# Designing a minibinder for the helical face of a DUF4926 protein

An arginine stands out on one helical face of the DUF4926 domain-containing protein from Sphingobacteriia. Set beside a stretch of leucines and isoleucines, it offers a partner both a charged tip and a long hydrocarbon stem. That face was the target for a 65-residue minibinder, which was changed one mutation at a time, with each step made on the current lead and compared with it. All the structures and outcomes here are computed predictions, and none was measured in an experiment.

Target sequence: MDELVDKVVMVHPNLTQDPANRQGQTGSITNVVHENDEVFVRFDDNNIGLYSSDALFLLKPASLILESLRSAIYGIDYLDSKDIVGILDVYALQASGQIKEALKLAIRNETVRIASIVFVDDWIDRGYTDEQDRGQSPNIGR

Starting binder: MSKKKEEFLKIFLKFYKKEAKKAKNKSDESKLKKLVLVAIAFVDGEIDVEKFKKKFNKFVKKSNQ

Co-folded model of the target and the binder:
Amino acid sequence: MDELVDKVVMVHPNLTQDPANRQGQTGSITNVVHENDEVFVRFDDNNIGLYSSDALFLLKPASLILESLRSAIYGIDYLDSKDIVGILDVYALQASGQIKEALKLAIRNETVRIASIVFVDDWIDRGYTDEQDRGQSPNIGR
Amino acid sequence: MSKKKEEFLKIFLKFYKKEAKKAKNKSDESKLKKLVLVAIAFVDGEIDVEKFKKKFNKFVKKSNQ
């Protein structure tokens, strides 16, 4: 079974062409056709949209969110308390299973977004698994 | 991630939010950033609870001055 199936994602809020018109909405992946770069997403109304993997966001593994925060504290002079609160709020929401809320919060602040979410295509390229939460050096987003 | 570590971070976040509202300058902000790093190190298992308590108590004493 594909590890992406059942993961909660958000359609990129600035997507210019989306026949399903779901920009900024969250849904769950139901199927992935890797050879065609096709990701099928079911939304709350049970309608399905079709997206390329670079049109979708998902949360980083929890350990990588904390590593991103550590790296940001060392590397970003302009990092302020709102950024830190936002990243920790996203982490806390993810930890409590509120994945849709975490994604919606994460996109409100660019620093929080970079620290806490990735494009689905980046997730595929890096080969993230549950085991990667336990020691993977973080990729601090794009 | 263990549930105990996640519960710790929720409690720490409540404390951090309150202290961040009190911060008046970059020195205050730098001290808060260092405390966040200490909290992460504790969650990651790099320091034990006693070392965390020592650093946390040091922060609290300085904040009350």
């Amino acid at each position: 079974m594909d590890e992406l199936v059942d993961k909660v994602v958000m359609v990129h809020p600035n997507l210019t062409q989306d026949p399903a018109n779901r920009q900024g909405q969250t849904g769950s992946i139901t199927n992935v056709v890797h050879e065609n770069d096709e990701v099928f997403v079911r939304f709350d109304d049970n309608n399905i949209g079709l997206y390329s993997s670079d049109a979708l966001f998902l949360l980083k593994p929890a350990s990588l969110i904390l590593e991103s925060l550590r790296s940001a504290i060392y590397g970003i002079d302009y990092l302020d308390s709102k950024d830190i609160v936002g990243i920790l709020d996203v982490y806390a929401l993810q930890a409590s299973g509120q994945i849709k809320e975490a994604l919606k919060l994460a996109i409100r602040n660019e620093t929080v977004r970079i620290a806490s979410i990735v494009f689905v295509d980046d997730w595929i390229d890096r080969g993230y698994t549950d085991e990667q939460d336990r020691g993977q050096s973080p990729n601090i987003g794009r | 991630m263990s549930k105990k570590k996640e519960e710790f971070l929720k409690i720490f976040l409540k404390f951090y939010k309150k202290e961040a509202k009190k911060a008046k300058n970059k020195s205050d902000e730098s001290k808060l950033k260092k405390l966040v790093l200490v909290a992460i190190a504790f969650v990651d298992g790099e320091i034990d609870v006693e070392k965390f308590k020592k650093k946390f108590n040091k922060f609290v004493k300085k904040s009350n001055q």

In the starting model, the binder's first helix laid Leu9, Leu13, Tyr16 and Lys17 along the target between Ile84 and Tyr91. Its second helix covered the target's Leu66, Leu69 and Ile73. The target's arginine, Arg70, touched the binder's Leu37 and Ile40 and formed salt bridges with its Asp44 and Glu46.

## The outlying glutamates

The first step was Glu29Tyr, at a position in the binder's second helix that made no steady contact with the target. Predicted affinity fell sharply, and the variant could not be placed on the target with any confidence. The contacts do not explain this loss. The starting design remained the current lead.

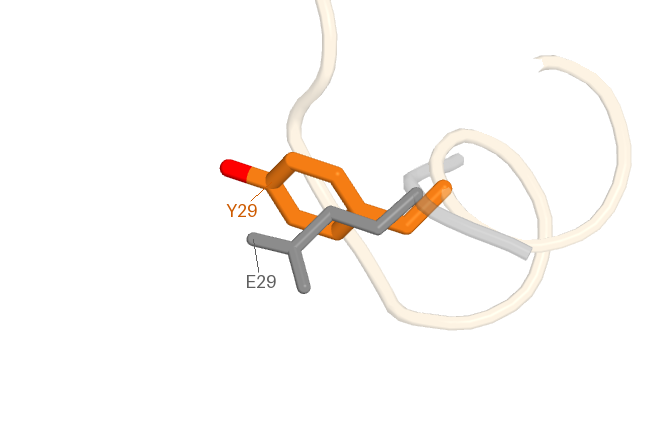
Glu29Tyr, with the old side chain in gray and the new one in orange; target residues, blue in close-ups, are too distant to appear here. Throughout, dashed lines are the polar contacts of just the one model drawn; some don't hold up in repeat predictions, and the text doesn't count them.

Glu6Lys reversed a charge in the first helix, where the glutamate rested against the target's Ala95. This was predicted to leave binding about the same, and it was not kept. The lysine still touched Ala95 and added a hydrogen bond to its backbone. An exposed hydrogen bond may gain little, since water can satisfy the same groups.

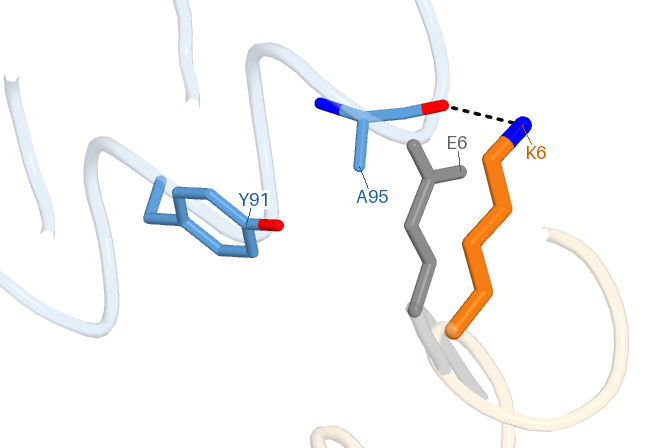
Glu6Lys on the binder, with the target's Tyr91 and Ala95.

## Along the second helix

Asp44Leu replaced the binder aspartate that paired with the target's Arg70 with a nonpolar side chain of similar shape. The mutation was expected to make binding much tighter, and the variant became the current lead. Leu44 gave up the salt bridge and settled against the target's Ser63 and Leu66. Covering the greasy Leu66 was probably worth more than an exposed ion pair, especially with the binder's Glu46 still available to partner Arg70.

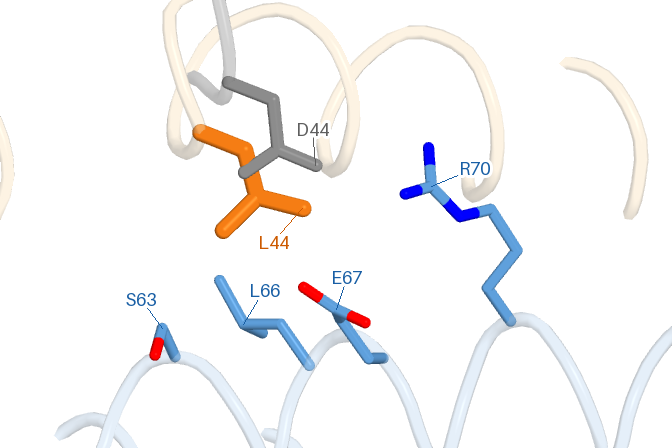
Asp44Leu, with the target's Ser63, Leu66, Glu67 and Arg70.

One helical turn away, Ile40Phe put an aromatic ring where the binder's isoleucine met the target's Leu66, Leu69 and Arg70. Computed affinity dropped steeply, and the mutation was discarded. No reliable bound arrangement emerged, so there were no new contacts to inspect. A plausible reading is that isoleucine already filled this space, and that a larger, rigid ring held the helices apart.

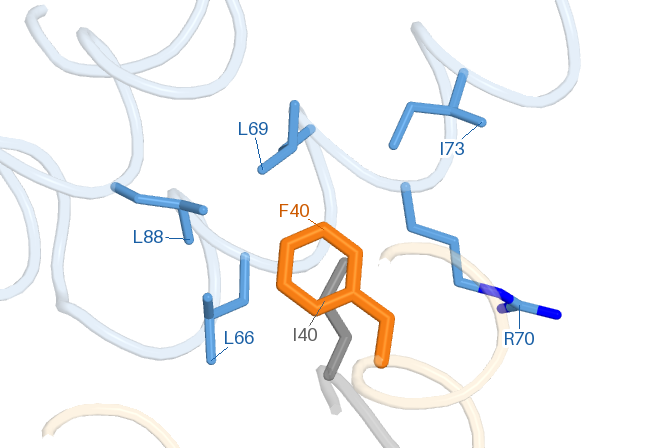
Ile40Phe, with the target's Leu66, Leu69, Arg70, Ile73 and Leu88.

Next came Lys33Arg. The binder's lysine lay across the target's Ile73 and Ile84 and donated a hydrogen bond to the backbone of Leu79. The swap was predicted to weaken binding, so lysine stayed. Arginine preserved the hydrogen bond, but it left the isoleucines for the target's Tyr78 and Leu79. This suggests that the placement of lysine's hydrocarbon stem mattered, and that matching its charge was not enough.

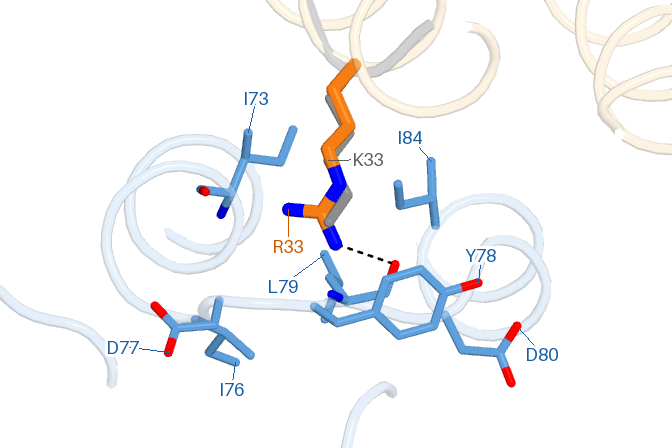
Lys33Arg, with target residues including Ile73, Tyr78, Leu79 and Ile84.

Val43Leu lengthened a binder side chain that touched the target's Leu66 and Tyr91. Adding it was expected to tighten binding, and the current lead now carried Val43Leu+Asp44Leu. Leucine had the same partners as valine, while elsewhere the binder's Leu13 lost contact with the target's Asp89. The extra reach probably filled the space between Leu66 and Tyr91 more snugly.

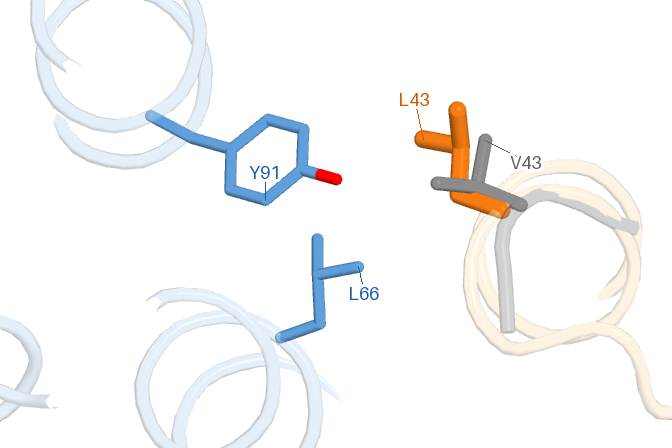
Val43Leu, with the target's Leu66 and Tyr91.

## The third helix and the rim near the target's Ala95

Val49Ala trimmed a residue in the binder's third helix that had no lasting contact with the target. Predicted affinity stayed about the same, and valine was retained. Alanine did not engage the target either, as might be expected of a position outside the interface.

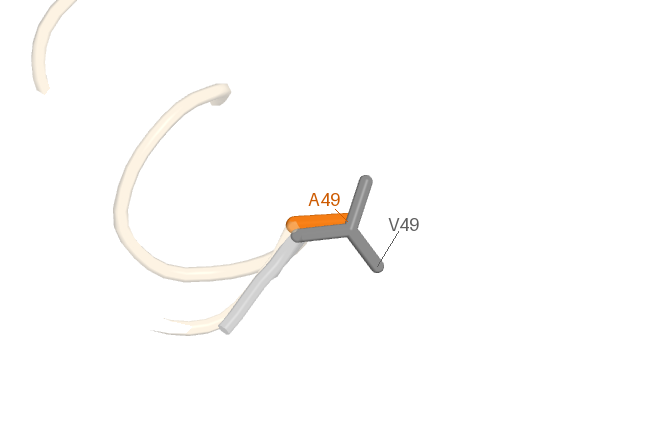
Val49Ala, with no target residue near enough to be drawn.

Glu6Lys then came up again, this time in a current lead whose Glu6 only grazed the target's Ala95 and Ser96. It was predicted to leave binding essentially unchanged and was set aside. The lysine merely brushed Ala95, without the backbone hydrogen bond seen earlier.

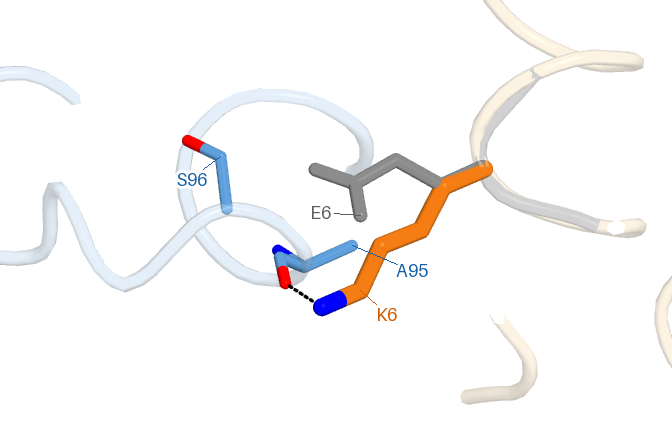
Glu6Lys, with the target's Ala95 and Ser96.

Glu6Met exchanged that same lightly engaged glutamate for a flexible, nonpolar side chain. Modelled binding was little different, so the current lead held. Methionine made fuller contact with the target's Ala95 and Ser96, but these small residues may offer too little surface to reward it. Acidic, basic and nonpolar side chains had all fared alike here.

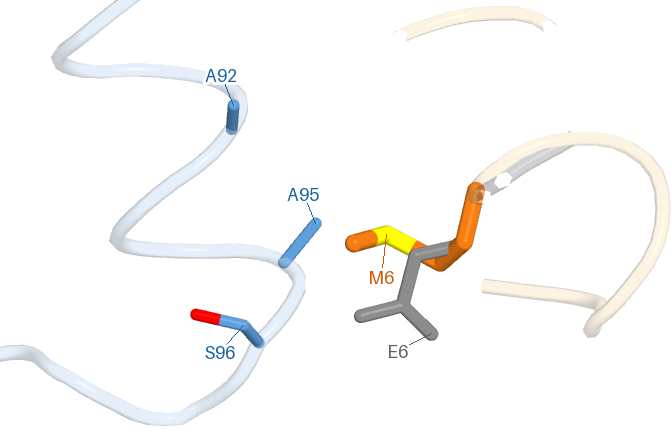
Glu6Met, with the target's Ala95 and Ser96.

At the binder's N-terminus, Met1Gln put a polar amide in place of a methionine that leaned on the target's Tyr91 and Ala95. Predicted affinity held roughly level, and the mutation was not carried forward. Glutamine found no stable contact, which implies that methionine's contribution had been small. Chain ends are often mobile, and pinning one down can cost about as much as its contacts return.

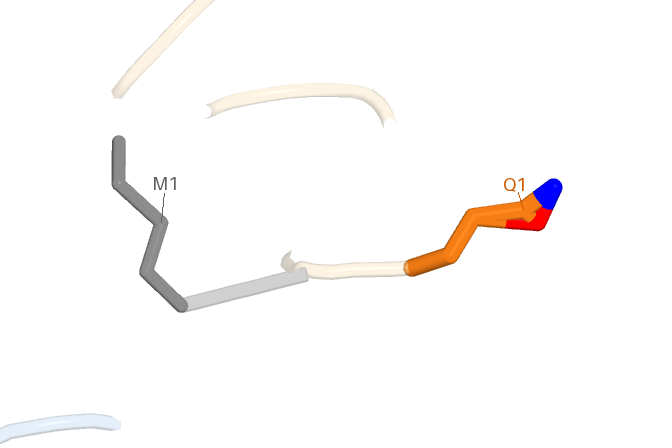
Met1Gln, with the old binder laid onto the new pose and no target residue close enough to show.

Met1Leu replaced the same methionine, beside the target's Tyr91 and Ala95, with a branched hydrocarbon. The calculation predicted no real change in binding, and methionine stayed. Leucine preserved the contacts with Tyr91 and Ala95. Keeping them and losing them gave similar outcomes, so this terminus probably carried little of the interface.

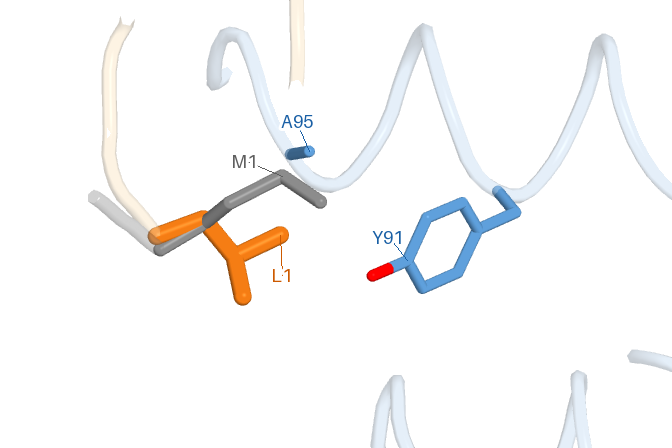
Met1Leu, with the target's Tyr91 and Ala95.

## Across the two contact helices

Leu13Arg introduced a charge in the binder's first helix, where leucine sat against the target's Leu88. It was expected to make binding neither tighter nor weaker to any clear degree, and it was not adopted. Arginine maintained the Leu88 contact and formed a salt bridge with the target's Asp89. Its stem likely stood in for leucine, while the ion pair may have only repaid the cost of drawing the charges out of water.

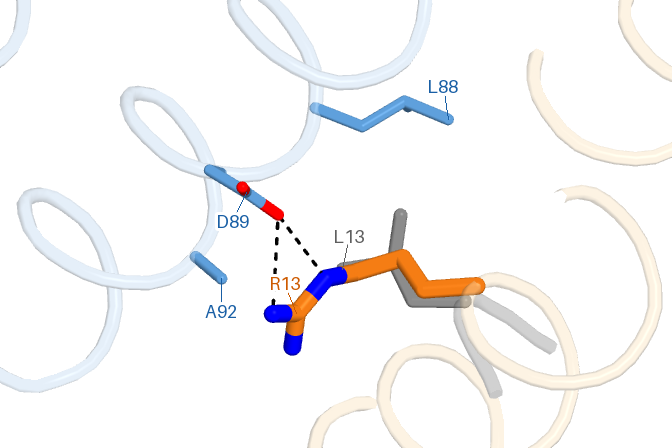
Leu13Arg, with the target's Leu88, Asp89 and Ala92.

Farther along that helix, Ala20Thr enlarged a residue that just reached the target's Ser81. Computed affinity was about the same, leaving alanine in place. Threonine sat more firmly against Ser81, but a little added contact with a small polar residue apparently counted for little.

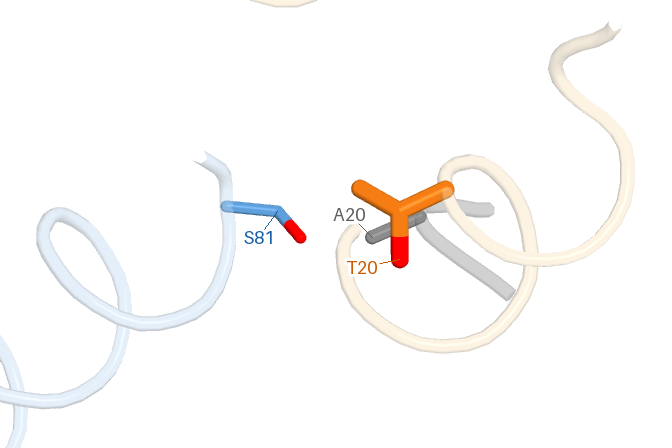
Ala20Thr, with the target's Ser81.

Leu13Ala cut the binder side chain resting on the target's Leu88 down to a methyl group. This was predicted to weaken binding, and Leu13 was retained. Alanine made no steady contact with the target. Taken with the arginine variant, the result suggests that position 13 needed enough length to cover Leu88, whether or not the side chain ended in a charge.

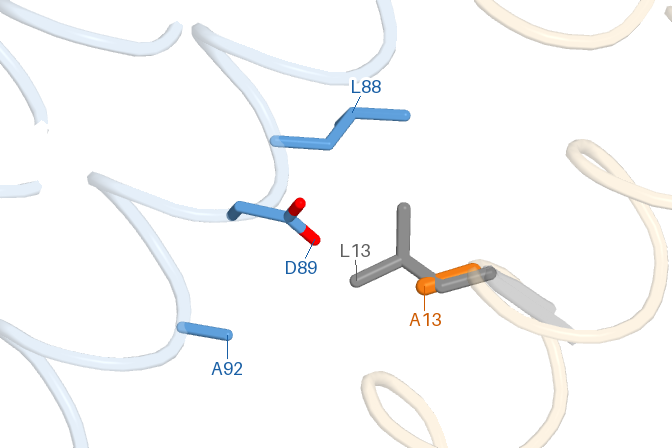
Leu13Ala, with the target's Leu88, Asp89 and Ala92.

On the second helix, Leu43Lys placed a charged side chain where the binder's leucine met the target's Leu66 and Tyr91. The mutation was expected to loosen binding and was dropped. Lysine touched the same residues, and the binder's Val36 gained contact with the target's Leu69. Valine, leucine and lysine thus shared their partners at position 43, yet leucine came out ahead. It probably offered more bulk than valine without the cost of bringing a charge onto a nonpolar patch.

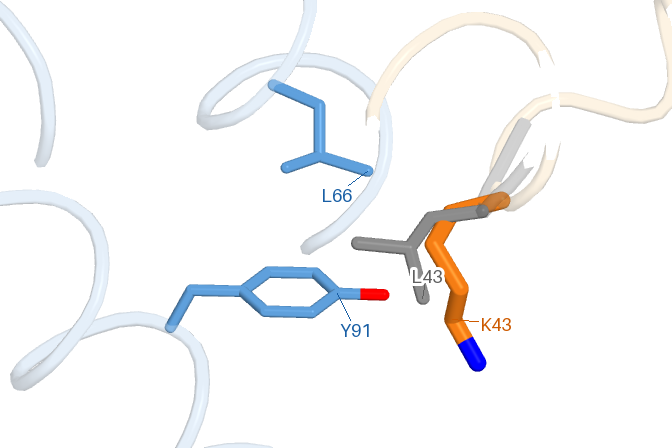
Leu43Lys, with the target's Leu66 and Tyr91.

Ala20Pro changed the first-helix alanine that skimmed the target's Ser81. Predicted affinity went down by a large margin, and the current lead stood. Proline had no consistent target contact, and the binder's Glu46 ended up near the target's Glu67, a like charge. Losing so light a touch on Ser81 seems too small a cause. Because threonine was tolerated, the likelier explanation is that proline, which lacks a backbone amide hydrogen, distorted the helix and shifted the binder.

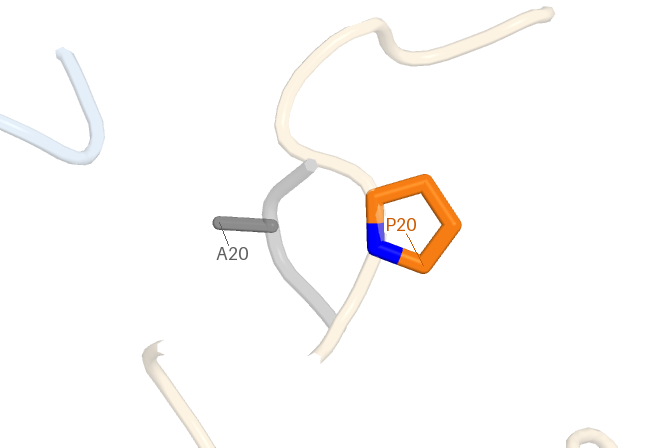
Ala20Pro, with the old binder laid onto the new pose and no target residue within drawing range.

## The interface as a whole

The best design overall was Val43Leu+Asp44Leu. Its interface was modelled with confidence, and it was predicted to bind far better than the starting design.

Final binder: MSKKKEEFLKIFLKFYKKEAKKAKNKSDESKLKKLVLVAIAFLLGEIDVEKFKKKFNKFVKKSNQ

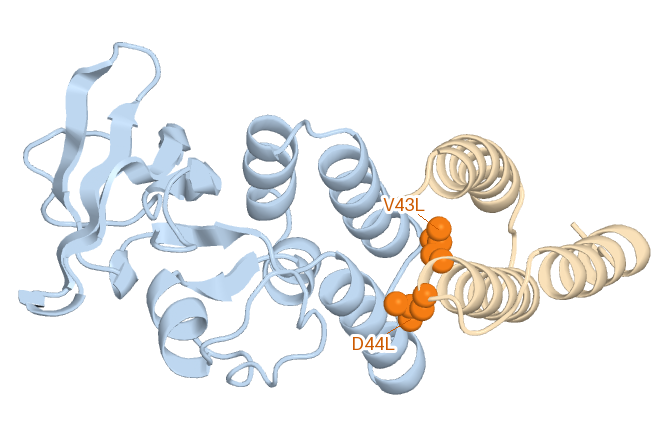
The whole final complex, with the target in pale blue, the binder in pale orange and the side chains changed by Val43Leu+Asp44Leu as orange spheres.

The predictions favored a binder that covered the target's Leu66 and its neighbors with well-fitted aliphatic side chains: leucine at binder positions 43 and 44, and isoleucine at 40. They also favored lysine at 33, spanning the target's Ile73 and Ile84 while bonding to the Leu79 backbone, and a side chain at 13 long enough to reach the target's Leu88.

Other binder residues completed the modelled interface but were never varied, so their importance is less certain. Leu9 and Tyr16 lay along the target helix running from Ser81 to Ala92, and Val36 and Leu37 met the target's Ile73. Lys17 and Glu46 formed salt bridges with the target's Asp89 and Arg70, respectively. Binder positions 1, 6 and 49 were indifferent to the substitutions tried.

The predictions argued against phenylalanine at 40, lysine at 43, arginine at 33, alanine at 13, proline at 20 and, for unclear reasons, tyrosine at 29. Extra polar contacts at the rim brought no clear predicted gain. The improvements came from leucines placed against the nonpolar surface beside the target's Arg70.